Engineer: The target is the specificity subunit S of a bacterial type I restriction-modification system, possibly just one domain of it.

Target sequence: MEWKVLGDEQFFEVANKDRKPVKSSLRVSGEMPYHGANNIQDHVEGYTHNGEFVLIAEDGSASLENYSIQYATGKFWANNHVHVVRGNDRVNTRFLHHYLTTVNFIPFLSGGGRAKLTKGKMIEITIPIPCPNNPEKLAGNSSRNCPHTRHLH

Starting minibinder: QKLTKDQKFFQKLYDAMEEFDEKHPGATEEEQVEFVRKFGGKEAKDPKFAKLFVVAVRFFFGIP

A model of the two together, with the target as the first chain:
Amino acid sequence: MEWKVLGDEQFFEVANKDRKPVKSSLRVSGEMPYHGANNIQDHVEGYTHNGEFVLIAEDGSASLENYSIQYATGKFWANNHVHVVRGNDRVNTRFLHHYLTTVNFIPFLSGGGRAKLTKGKMIEITIPIPCPNNPEKLAGNSSRNCPHTRHLH
Amino acid sequence: QKLTKDQKFFQKLYDAMEEFDEKHPGATEEEQVEFVRKFGGKEAKDPKFAKLFVVAVRFFFGIP
Repeated sequence: MEWKVLGDEQFFEVANKDRKPVKSSLRVSGEMPYHGANNIQDHVEGYTHNGEFVLIAEDGSASLENYSIQYATGKFWANNHVHVVRGNDRVNTRFLHHYLTTVNFIPFLSGGGRAKLTKGKMIEITIPIPCPNNPEKLAGNSSRNCPHTRHLH
Repeated sequence: QKLTKDQKFFQKLYDAMEEFDEKHPGATEEEQVEFVRKFGGKEAKDPKFAKLFVVAVRFFFGIP
């Protein structure tokens, strides 16, 4: 099993750059989910992201012990209260979501528990890349990333 | 890279579950969850964690 940081572009994508804060007075009602820190808060016209992503609360998580992690697919709107991440071709994004729900986020929070996960701390979170000792268990995309299965030239 | 306490626990649990699956081919999701709960540690005793861990591992390997 290898451990890779969320900031490693060989395994993950951080799509924070596409986030767009919108004042509530400027929001136009529509069909696309608008994600707050903890949940879908509204539906709006337009979207910031399209695809399979995990949304990690940057600030305003309702619980520090049960940290807010959302799973989003299709077209949705993300503001600047969530980090937007996914696995690339080498990492299953649903696995990433499930794993992150098991993480104790308290050590990564800024200000001695002020409940802010900065991007700099978020990208330091390490994700396991499972590498079973039995090759028969290597299904899907994980086998290509396992050190025991790397081909020697 | 030095692993944290939580990462060492996750590694040990994953390695133990891999050994369990080798000895029990065709183990059901419920049997794997029970194994995780019996493995110990405060995190593994939580039924929510045990279920999430097993689901995450099964998704990674493409097990329905």

Analyst: All structures and outcomes here are computed rather than measured, so real binding may differ.

Engineer: Hypothetically, would D21M make this binder worse at binding the target or better?

Analyst: Neither, by prediction. It replaces the binder's acidic Asp21, in helix 1, with a hydrophobic methionine. Neither version can be placed reliably on the target, so there are no contacts to compare. The starting design remains our reference, the best so far.

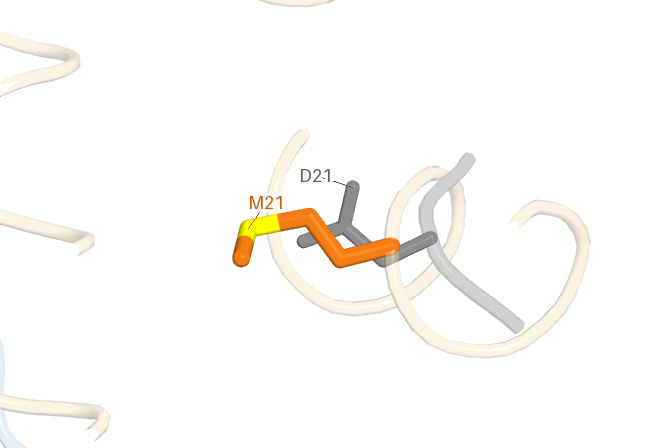
D21M, with the old binder laid onto the new pose, the old side chain gray and the new one orange; target residues, otherwise blue, are too distant to appear. Dashes in these pictures mark polar contacts in a single prediction; the description keeps to bonds found in a majority of the models.

Engineer: I need a binder at least as good as the reference. Does the L52K design clear that bar?

Analyst: Yes, and it is predicted to surpass it. With Leu52 in helix 3, the binder has no clear placement. With lysine it finds one, and Lys52 rests against the target's Thr101. The target's Glu65 and Asn66 are nearby, so a long, positively charged side chain plausibly suits this polar patch better than leucine. This design becomes the reference.

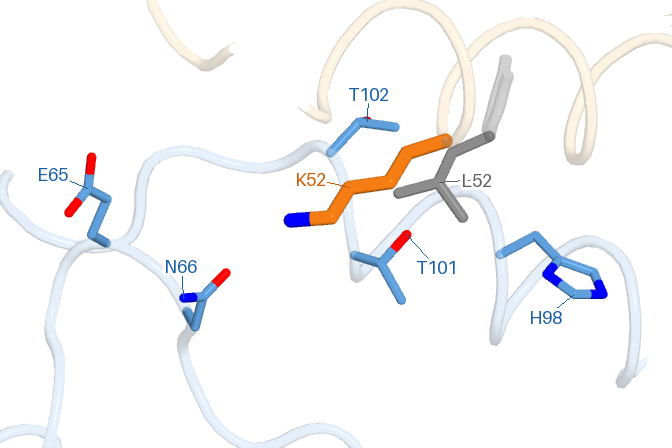
L52K with the target's Glu65, Asn66, His98, Thr101 and Thr102.

Engineer: How do T4D, K51E and F59A together look for binding?

Analyst: Poor; predicted binding deteriorates and the placement becomes uncertain. The binder's Thr4, in a loop, and Lys51, in helix 3, have no consistent target contacts to lose. Its Phe59, also in helix 3, lies against the target's Asn92, Arg94, Phe95 and His98. Removing that ring is a likely cause, though the two added acids could contribute. The reference stays.

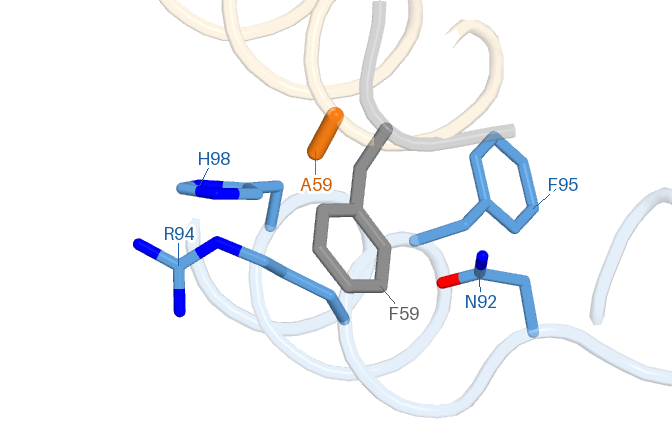
F59A with the target's Asn92, Arg94, Phe95 and His98.

Engineer: Is the Q7D design worse at binding than the reference?

Analyst: Yes, far worse in the prediction. The binder's Gln7, in helix 1, sits against the target's Trp3 and hydrogen-bonds to its Thr126. With aspartate, no dependable binding arrangement emerges. Aspartate is shorter, charged and has no side-chain hydrogen bond donor, so it probably cannot fill either role. Gln7 is kept.

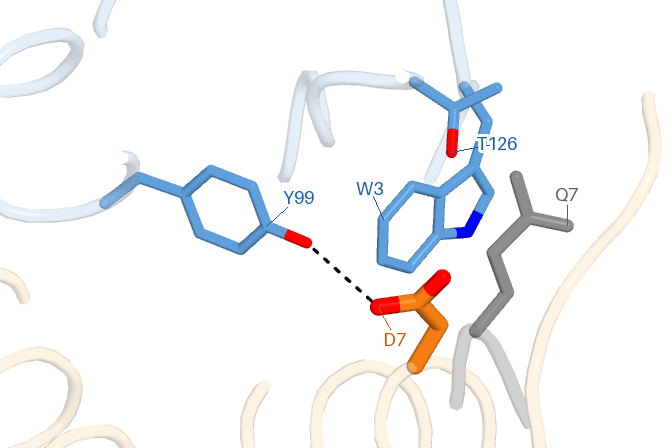
Q7D with the target's Trp3, Tyr99 and Thr126.

Engineer: Tell me if combining E18D, K48R and F53Y compromises binding.

Analyst: Yes, modelled binding is compromised. In helix 1, the binder's Glu18 forms a salt bridge with the target's Lys137, whereas Asp18 pairs with its Arg144. In helix 3, Arg48 grazes the target's Asn66, where Lys48 has no regular partner, and Tyr53 only brushes the target's Thr102, as Phe53 does. The binder shifts, its Phe61 meeting the target's Arg144 and its Phe59 leaving the target's Asn92. No single mutation can be blamed, and all three are dropped.

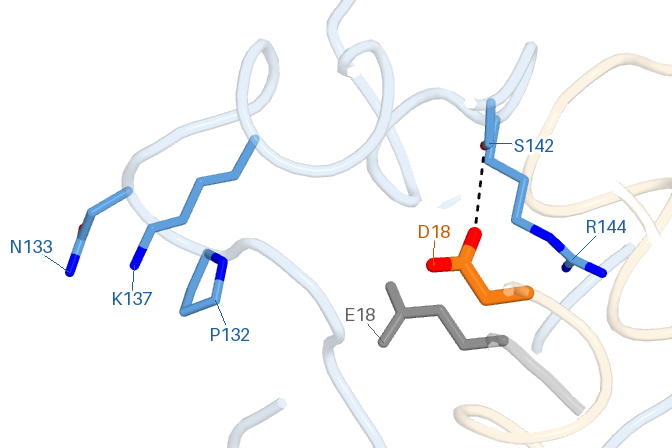
E18D with the target's Pro132, Asn133, Lys137, Ser142 and Arg144.

Engineer: Would F61H make binding worse or better?

Analyst: Neither, as modelled. The binder's Phe61, in helix 3, only skims the target's Ser142, and the more polar histidine makes no lasting contact, so little seems to depend on this ring. The binder moves and its Phe59 again parts from the target's Asn92, suggesting that contact is dispensable. The reference is unchanged.

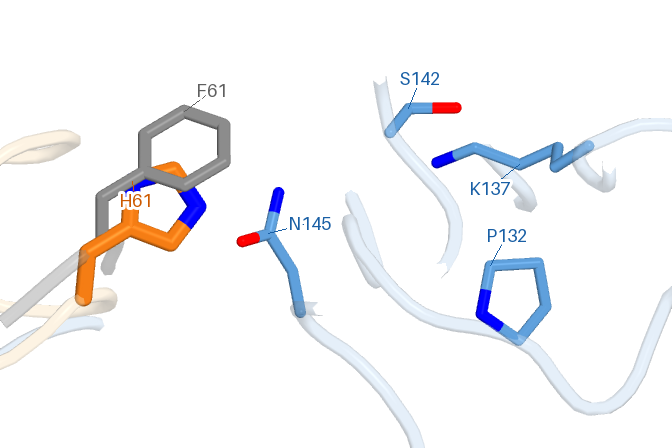
F61H with the target's Pro132, Lys137, Ser142 and Asn145.

Engineer: Does the K52E design at least match the reference?

Analyst: No, it is predicted to fall short. The binder's Lys52 leans on the target's Thr101, while glutamate leaves the binder without a clear position. Both side chains are polar, so the sign of the charge probably matters: an acid here could repel the target's Glu65. Lys52 stays.

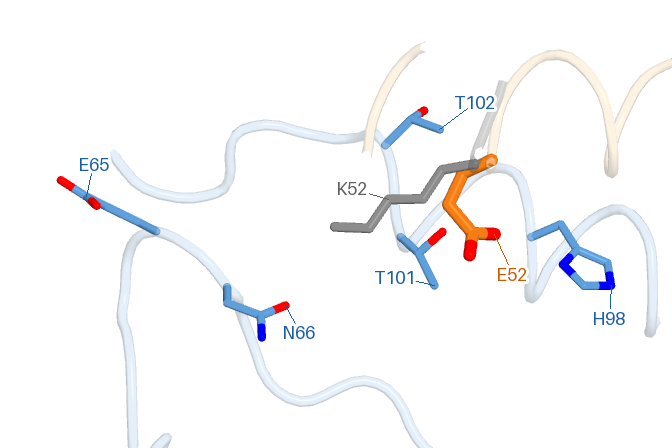
K52E with the target's Glu65, Asn66, His98, Thr101 and Thr102.

Engineer: How does a design with Q11L, Y14R and F59E look?

Analyst: Very poor; expected binding drops sharply, with no reliable placement. In the reference, the binder's Gln11 and Tyr14, both in helix 1, touch the target's Met1, and Tyr14 also reaches its Pro130. The binder's Phe59 covers the patch around the target's Phe95 and His98. Burying an acid there could be costly, but three contacting residues change at once, so their effects can't be separated. None is carried forward.

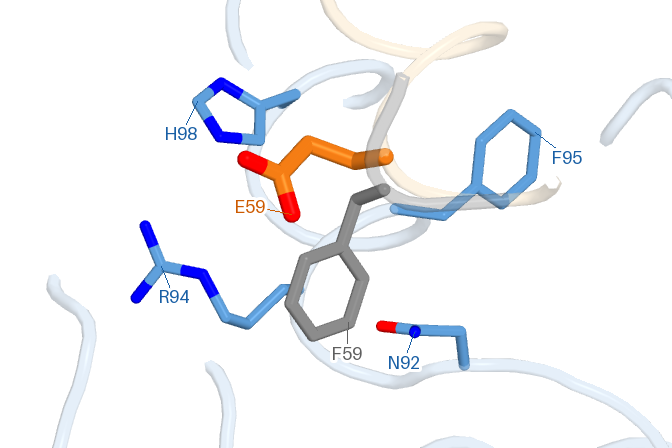
F59E with the target's Asn92, Arg94, Phe95 and His98.

Engineer: Is Q11Y alone worse than the reference?

Analyst: Yes, predicted binding is worse. The binder's Gln11 fits against the target's Met1, and with tyrosine the complex is no longer well defined. A bulky, rigid ring may not fit where the flexible glutamine does. Gln11 is retained.

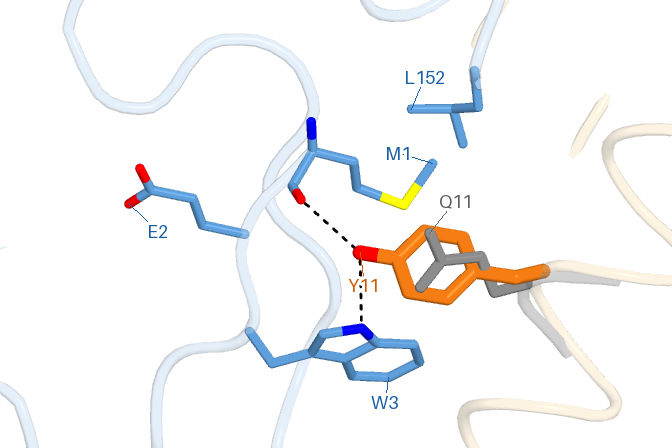
Q11Y with the target's Met1, Glu2, Trp3 and Leu152.

Engineer: Tell me if D21M compromises binding now that the binder carries L52K.

Analyst: It doesn't; it is predicted to strengthen it. The binder settles differently, yet neither Asp21 nor Met21 holds a contact with the target, so the contacts don't explain the gain. The same mutation is neutral in the starting design, which shows how an effect can depend on the rest of the sequence. The reference now carries L52K and D21M.

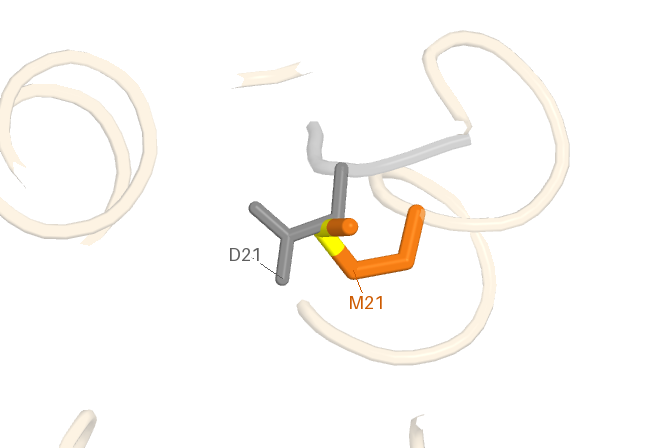
D21M, with no target residue near enough to be drawn.

Engineer: Hypothetically, would Q32V make this binder worse or better?

Analyst: Worse, by prediction. The binder's position 32 is in helix 2, and neither side chain engages the target. The pose changes, bringing the binder's Lys52 against the target's Thr102, but that doesn't account for the decline. Valine's branched side chain is less suited to helices, so the effect may be indirect. Gln32 stays.

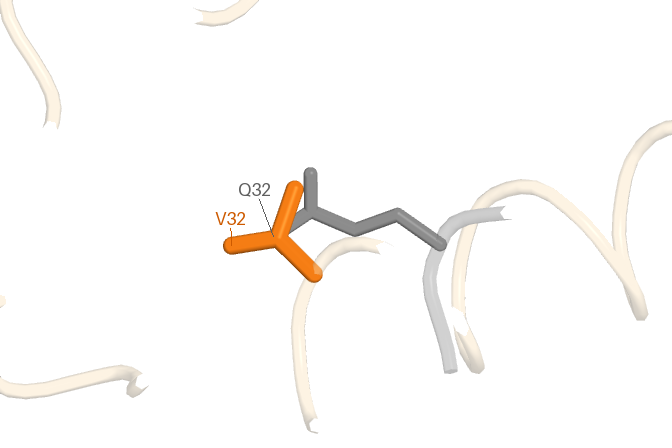
Q32V, with no target residue within drawing distance.

Engineer: I still need to equal the reference or beat it. Does a design with Y14K, K38D and F49M manage that?

Analyst: Yes, and its predicted binding is far better. The binder's Lys14 lies against the target's Met1, as Tyr14 does, presumably using its hydrocarbon stem. Position 38, in helix 2, has no stable contact either way. In helix 3, Phe49 touches the target's Thr102, but Met49 doesn't.

The binder also repositions. Its Phe10 trades the target's Trp3 for Phe95, its Phe53 settles on the target's Thr102, and its Phe60 gains the target's Met1. Its Lys52 gives up packing against the target's Thr101 and a hydrogen bond to that residue's backbone. Better seating of the rings may outweigh the losses, though no one mutation can take the credit. All three enter the reference.

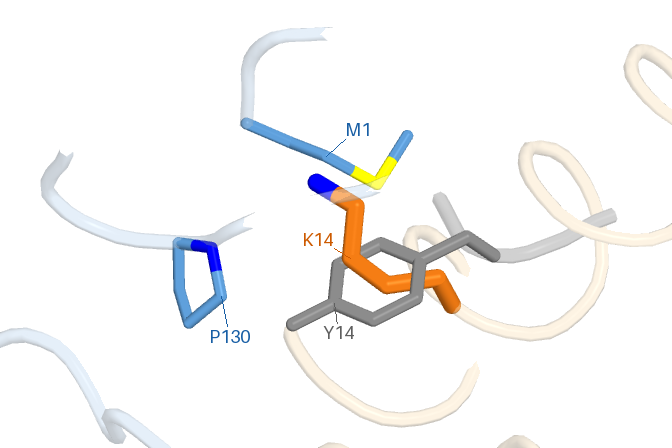
Y14K with the target's Met1 and Pro130.

Engineer: How does L3I look for binding?

Analyst: Poor; computed binding deteriorates greatly. The binder's Leu3, in a loop, rests on the target's Trp3, and isoleucine fails to hold that contact. The binder shifts, with its Phe10 leaving the target's Met1 and meeting Trp3. Isoleucine is the same size as leucine but branches nearer the backbone, so shape appears to matter here. Leu3 is kept.

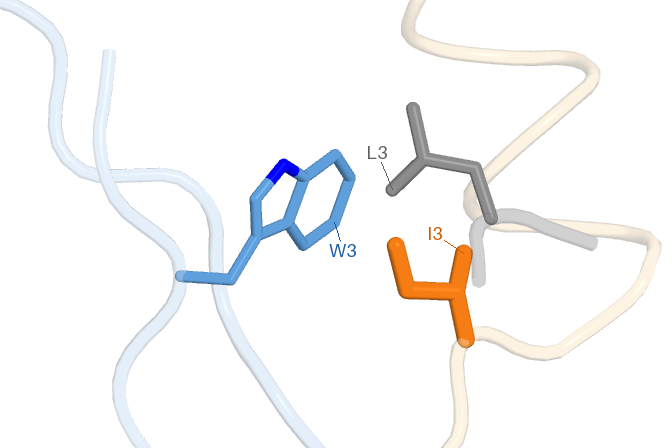
L3I with the target's Trp3.

Engineer: Is the K52M design worse at binding than the reference?

Analyst: Yes, much worse as modelled. The binder's Lys52 now only brushes the target's Glu65, Asn66, Thr101 and Thr102, yet with methionine the placement becomes unreliable. Methionine has similar reach but no charge. Taken with the leucine and glutamate results, this suggests that positive charge matters even without close packing. Lys52 remains.

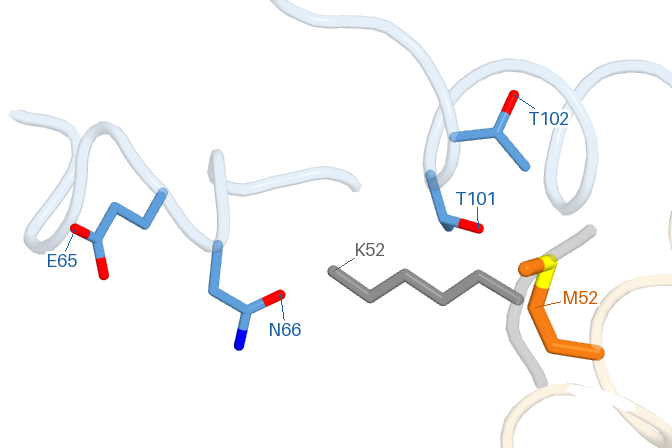
K52M, laid onto the earlier design's pose, with the target's Glu65, Asn66, Thr101 and Thr102.

Engineer: Tell me if F10W, K52R and F59V together compromise binding.

Analyst: No, predicted binding is about the same. In helix 1, the binder's Trp10 keeps Phe10's contacts with the target's Phe95, Tyr99 and Pro128, while exchanging Met1 for Trp3. The binder's Arg52 preserves the charge and turns light touches into a hydrogen bond to the target's Asn66 and packing against its Thr101. The smaller Val59 holds the target's Arg94 and Phe95 but loses His98.

Elsewhere, the binder's Gln11 gains a hydrogen bond to the target's Trp3, while its Leu3 loses Trp3 and its Phe60 loses the target's Ile129. Gains and losses may cancel, and the reference stands.

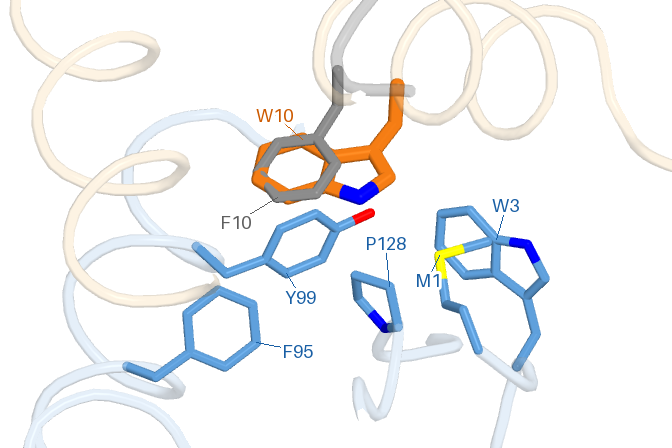
F10W with the target's Met1, Trp3, Phe95, Tyr99 and Pro128.

Engineer: Would F60W make binding worse or better?

Analyst: Far worse, according to the prediction. The binder's Phe60, in helix 3, nestles among the target's Met1, Phe95, Pro128, Ile129 and Pro130. Tryptophan loses Ile129 while keeping the others, and the binder shifts. The larger ring probably fits this hydrophobic pocket less well. Phe60 stays.

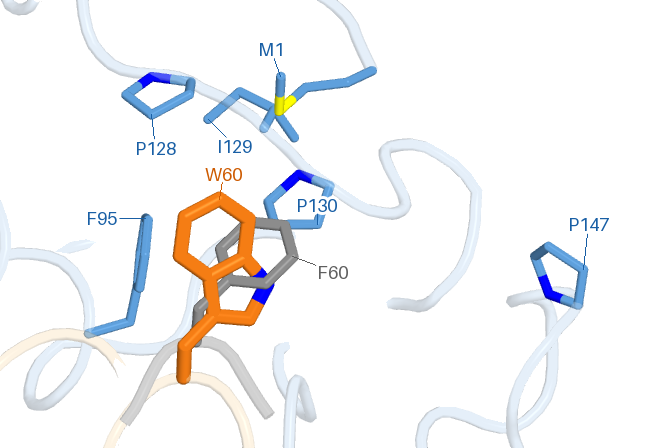
F60W with the target's Met1, Phe95, Pro128, Ile129, Pro130 and Pro147.

Engineer: Which design comes out best overall?

Analyst: The one carrying Y14K, D21M, K38D, F49M and L52K. It is predicted to bind far better than the start, with a confidently modelled interface.

Its sequence is: QKLTKDQKFFQKLKDAMEEFMEKHPGATEEEQVEFVRDFGGKEAKDPKMAKKFVVAVRFFFGIP

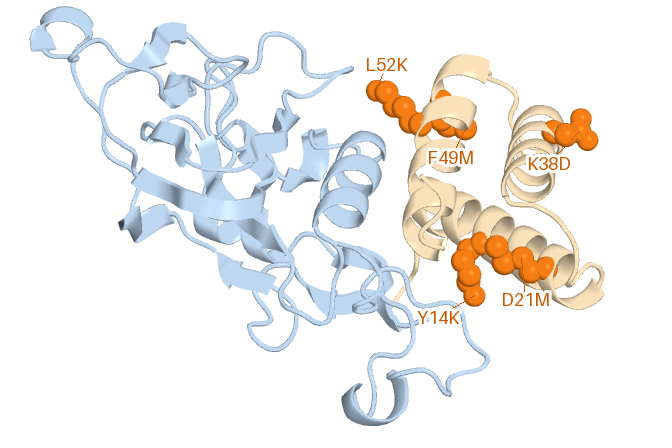
The whole final complex, with the target pale blue, the binder pale orange and side chains that differ from the start as orange spheres.

Engineer: What does this target want from a binder?

Analyst: The predictions favor hydrophobic packing from helices 1 and 3. The binder's Phe10 and Phe60 share the surface around the target's Met1, Phe95 and Pro128. Its Val55, Ala56 and Phe59 cover the target's His98, and its Phe53 meets the target's Thr102. Position 60 favors phenylalanine over tryptophan, while tryptophan at 10 and valine at 59 are tolerated together alongside Arg52.

Around that core, they favor binder residues Leu3 and Gln7 against the target's Trp3, with Gln7 hydrogen-bonding to the target's Thr126, and the flexible Gln11 and Lys14 against the target's Met1. Binder position 52 appears to need a positive charge near the target's Glu65. Met21 and Gln32 are also preferred, despite lacking direct contacts.

They disfavor isoleucine at binder position 3, aspartate at 7, tyrosine at 11, valine at 32, and hydrophobic or acidic residues at 52. Alanine and glutamate at 59 look risky too, though that evidence comes only from combined mutations.